A tryptophan on a helix of viridiflorene synthase from Sesamum marks the site considered here, a largely helical surface where nonpolar side chains lie alongside glutamates and glutamines. The binder is a 118-residue nanobody. All structures and binding effects described here are computed, not measured.

Target sequence: MAAATNVTDTLPNYVRPPITNYSPSMWGDAFTSFSFDDKVQEKYAESIQELKHQVRSMLMTEGSTTIEKLILVDTIERLGVGYHFEQEIEDQLREIFRFQSEDKELQDNYDLFTTALQFRVLRQHRYSVSCYVFNKFKGADGKFEETLTSDVKGLLSLYEAANVRIHGEDILEDAVGFTADHLKRMVQQLEPPLQYQVKRALEQPLHRGVARVEARHYISVYGWTDHKMKYF

Starting nanobody: QVQLQESGGGLVQAGGSLRLSCAASGTISSLNIMGWYRQAPGKEREFVATIASGGSTAYADSVKGRFTISRDNAKNTVYLQMNSLKPEDTAVYYCAVIDFAYLGPTYWGQGTQVTVSS

Residues are numbered sequentially along each chain, not by an antibody scheme. Each round modifies the parent sequence, meaning the best design so far.

Round 1. Owing to L31S in CDR1, the complex is predicted to weaken. The parent's leucine rests against target M58 and E68, whereas the serine variant cannot be placed reliably. Loss of nonpolar surface is a plausible cause, and leucine stays.

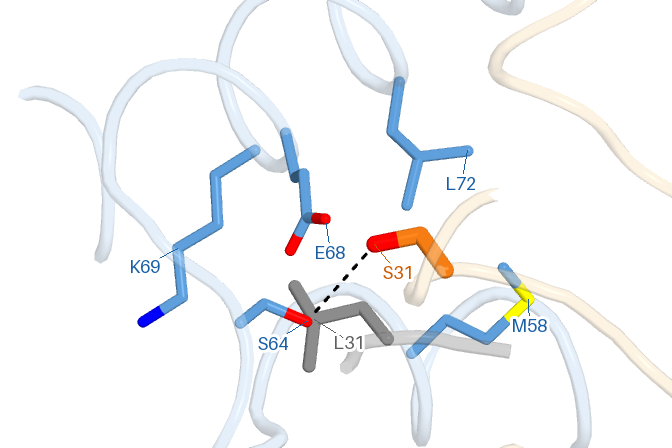
L31S near target M58, E68 and L72, with the old side chain gray, the new one orange and target residues blue. In every panel, a dashed line is a polar contact in that particular model; a bond that most other predictions lack is treated as absent in the text.

Round 2. The T50Y variant is expected to bind less tightly than the parent sequence. In CDR2, T50 hydrogen-bonds to target Q54, and no dependable binding mode emerges with tyrosine. The large ring probably does not fit where the short hydroxyl side chain does, so threonine is retained.

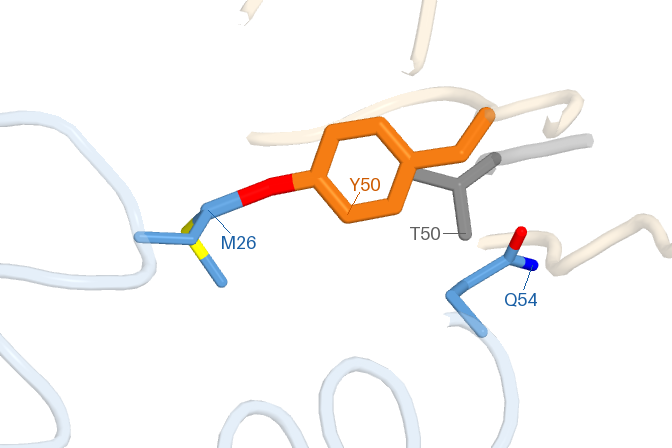
T50Y with target M26 and Q54.

Round 3. With F100S in CDR3, predicted binding weakens. F100 lies among target W27, M58, L72 and T75, while the variant's position is uncertain. Serine would presumably leave this mostly hydrophobic patch unfilled, and the substitution is dropped.

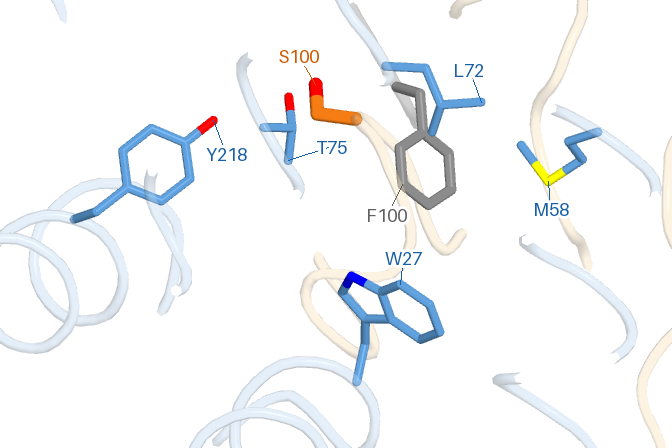
F100S laid onto the parent's pose, with target W27, M58, L72 and T75.

Round 4. Per the model, P105T in CDR3 probably boosts affinity, and it is carried forward. Proline touches target Y22 and Y222, and threonine keeps only Y22, but the nanobody shifts. Binder L31 reaches target I71, and binder F100 adds contact with target V55 and a backbone hydrogen bond to T75. In exchange, binder Y102 leaves target F113 and E160, and binder L103 leaves Q197. Removing proline's backbone constraint may let the loop settle differently.

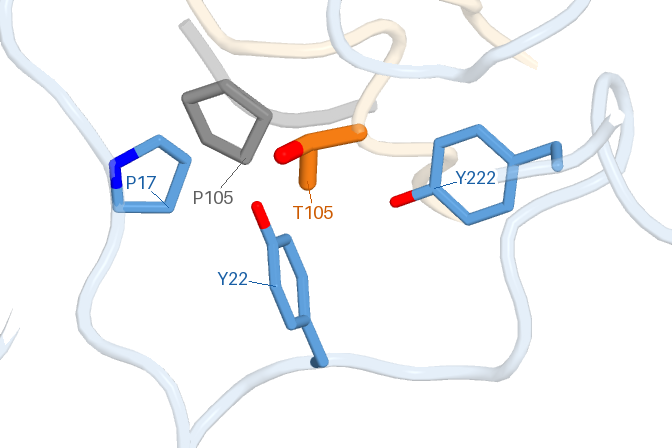
P105T with target P17, Y22 and Y222.

Round 5. G104M: modelled binding deteriorates versus the parent sequence. This CDR3 glycine makes a backbone hydrogen bond to target S25; methionine instead meets target W27 and L79 as the nanobody moves. The packing of this flexible side chain apparently does not repay the rearrangement, and it is not kept.

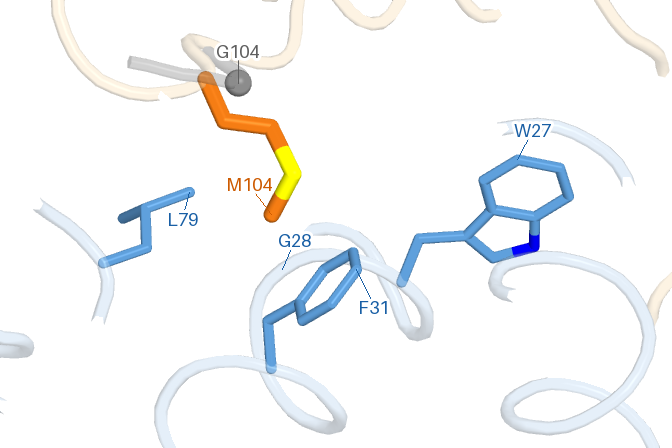
G104M with target W27, F31 and L79.

Round 6. After S56A in CDR2, the complex is predicted to remain about as stable as before. Serine's side-chain hydrogen bonds to target Q54 and S57 disappear, but the backbone bond to Q54 persists. New contacts from binder T50 to target E50, and from binder E44 to target K43, may compensate. The parent sequence keeps serine.

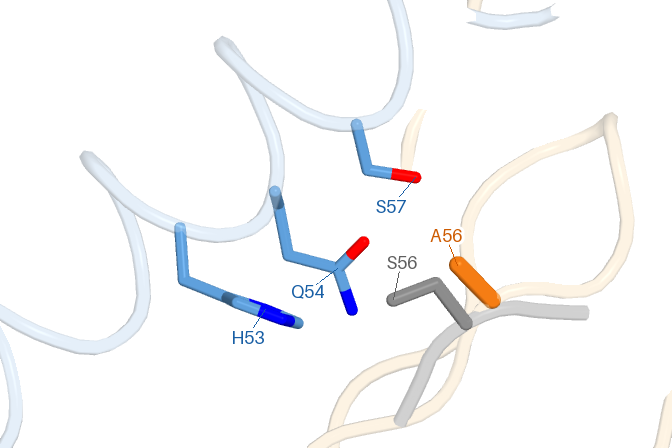
S56A with target H53, Q54 and S57.

Round 7. The F100Q variant is expected to bind far less tightly than the parent sequence, and it is discarded. F100 now contacts target W27, V55, M58, L72 and T75, whereas glutamine yields no trustworthy arrangement. Together with F100S, this suggests that a polar side chain, short or long, is a poor substitute for the ring.

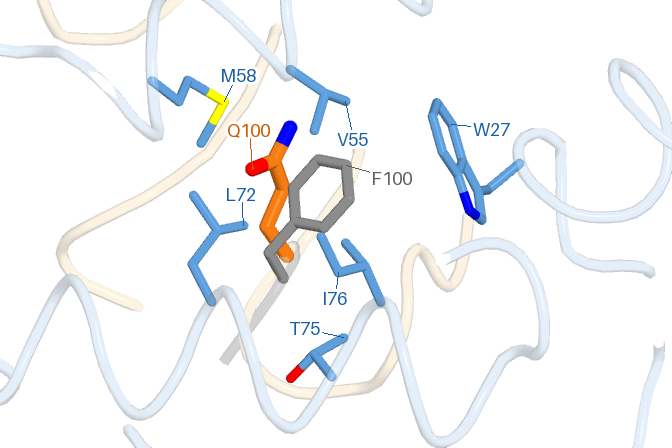
F100Q laid onto the parent's pose, with target W27, V55, M58, L72 and T75.

Round 8. With S29G+A52K+A101S, one substitution in each CDR, predicted binding weakens sharply. In the parent, S29 grazes target L11, A52 sits against target M58, and A101 meets target Y14. The variant has no well-defined placement and is set aside. A charged lysine beside M58 could be costly, but the three effects cannot be separated.

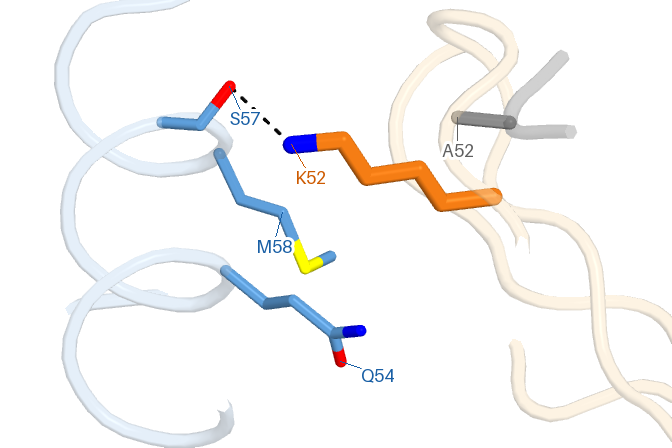
A52K with target Q54, S57 and M58.

Round 9. Per the model, T106V in CDR3 probably raises affinity, and it joins the parent sequence. Threonine touches target S25 and hydrogen-bonds to the M26 backbone; valine instead lies against target W27. The nanobody shifts, bringing its I33 onto W27 and its F100 onto target F31. Better nonpolar coverage of the tryptophan seems to outweigh the lost bond.

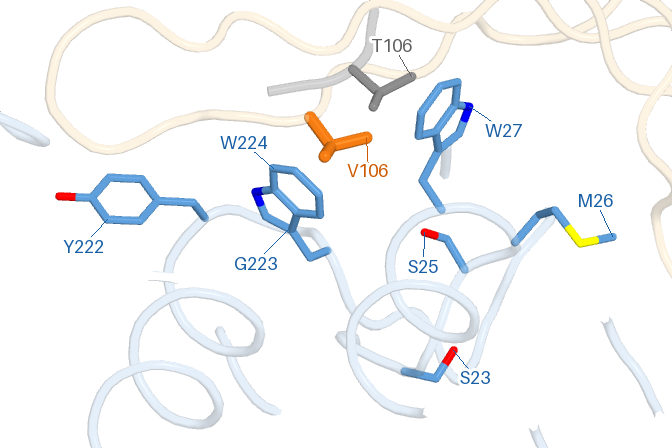
T106V with target S25, M26 and W27.

Round 10. A58S: computed binding improves over the parent sequence. This CDR2 alanine contacts target E50, and serine preserves that contact while adding a hydrogen bond. A small hydroxyl donor suits a carboxylate, which likely explains the gain. Serine is adopted.

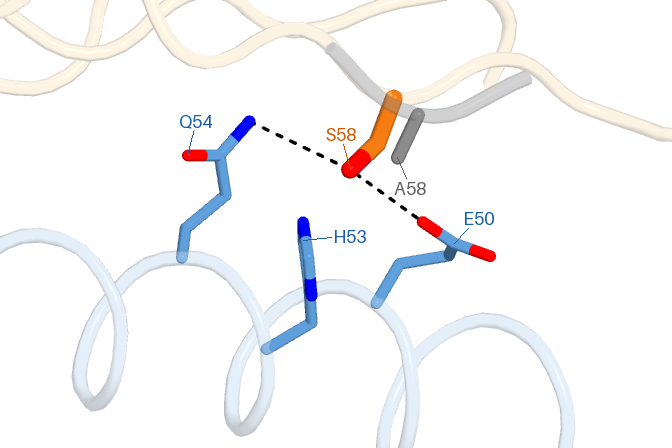
A58S with target E50, H53 and Q54.

Round 11. Owing to L31T+A52I+A101G, the complex is predicted to strengthen, and all three are kept. In CDR2, I52 extends alanine's contact with target M58 to Q54 and S57. In CDR1, T31 retains target L72 but gives up M58, E68 and I71. In CDR3, G101 only brushes the target, much as alanine does. Elsewhere, binder L103 gains target L194, and binder T105 hydrogen-bonds to the backbone of target Y222. Isoleucine's broader packing may contribute, although no substitution is tested alone.

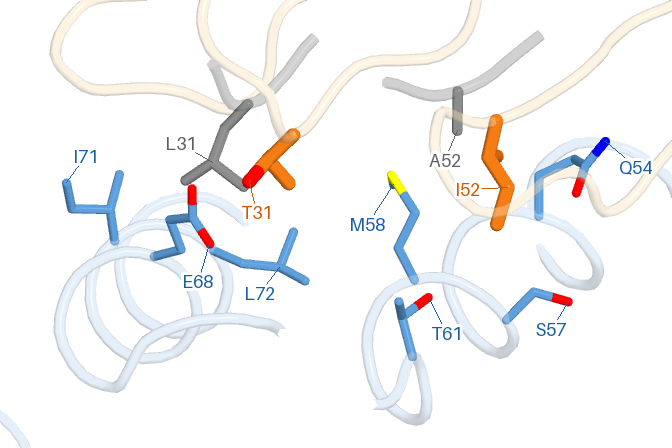
L31T and A52I with target Q54, S57, M58, E68, I71 and L72.

Round 12. The L103I variant is expected to bind much less tightly than the parent sequence. This CDR3 leucine spans target P193, L194, Q197 and Y222, whereas isoleucine reaches only P193 and Y222. Binder I33, F100 and V106 also lose target Q54, V55 and W27, respectively. Branching next to the backbone may disturb how the loop sits, and leucine remains.

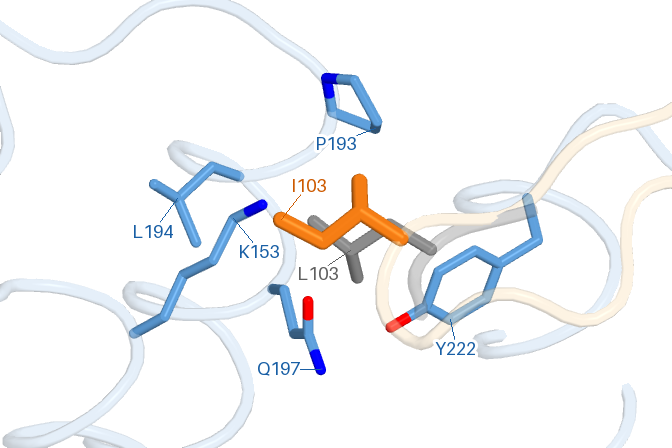
L103I with target P193, L194, Q197 and Y222.

Round 13. With L103F, predicted binding weakens. The ring keeps target P193, L194 and Y222 and trades Q197 for K153. Binder F100, however, loses its contact with target V55 and its backbone bond to T75, so the cost may arise partly elsewhere in the loop. The parent sequence is unchanged.

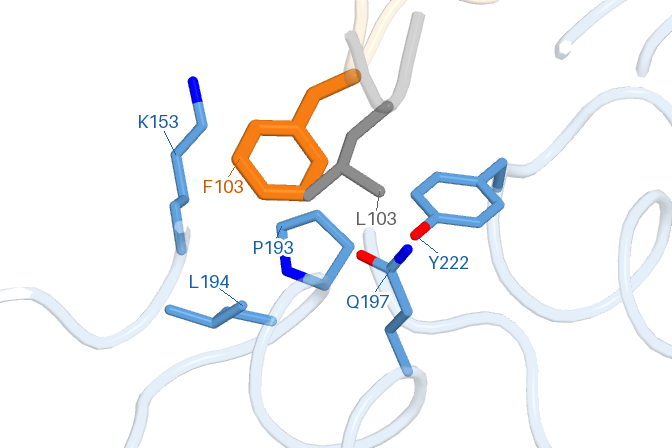
L103F with target K153, P193, L194, Q197 and Y222.

Round 14. Per the model, S56T+L103F+G104F probably boosts affinity, and the set is adopted. Binder G104, by now making a backbone hydrogen bond to target W224, gives way to a ring nestled among target F31, T75, L79, Y218 and Y222. Binder F103 holds target P193, L194 and Y222, while Q197 passes to binder Y102, which packs against it and forms a hydrogen bond. In CDR2, T56 keeps the backbone bond to target Q54 and touches S57, but lacks serine's side-chain bonds to H53 and Q54.

Binder F100 suffers the same losses as in round 13, and binder T105 loses its bond to target Y222. Because L103F alone is unfavorable, the gain presumably depends on its companions. The extensive packing of F104, unmatched by methionine in an earlier parent, is a plausible source, but no variant isolates it.

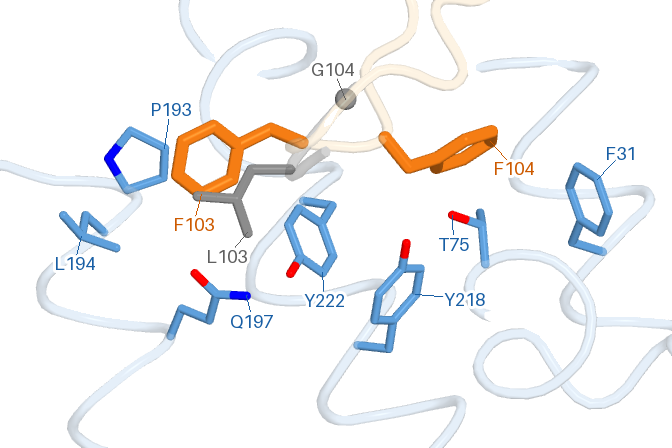
L103F and G104F with target F31, T75, P193, L194, Y218 and Y222.

The best design overall carries L31T+A52I+S56T+A58S+A101G+L103F+G104F+P105T+T106V. It is predicted to bind far better than the starting nanobody, and its interface is modelled with confidence.

Final sequence: QVQLQESGGGLVQAGGSLRLSCAASGTISSTNIMGWYRQAPGKEREFVATIISGGTTSYADSVKGRFTISRDNAKNTVYLQMNSLKPEDTAVYYCAVIDFGYFFTVYWGQGTQVTVSS

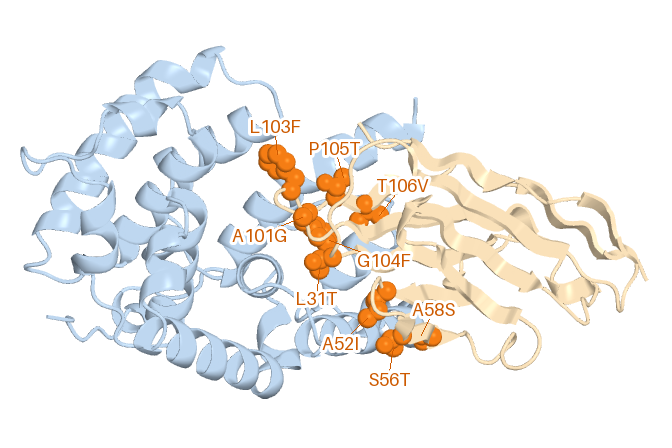
The whole final complex, with the target pale blue, the binder pale orange and side chains that differ from the start as orange spheres.

For this target, the predictions favor a hydrophobic CDR3. Binder position 100 is best served by an aromatic ring against target M58, L72 and T75, and position 106 by valine, which joins binder I33, Y37 and I98 around target W27. Threonine is preferred to proline at 105. Phenylalanines at 103 and 104, both touching target Y222, are favored within a combination, as is isoleucine at 52 beside target M58.

Along the polar part of the site, the predictions favor small hydroxyl side chains: binder T50 for target Q54 and binder S58 for target E50, with position 56 more tolerant. They disfavor serine or glutamine at binder position 100, serine at 31, tyrosine at 50, methionine at 104, and isoleucine or a lone phenylalanine substitution at 103. Lysine at 52 is suspect, though it is seen only alongside other substitutions.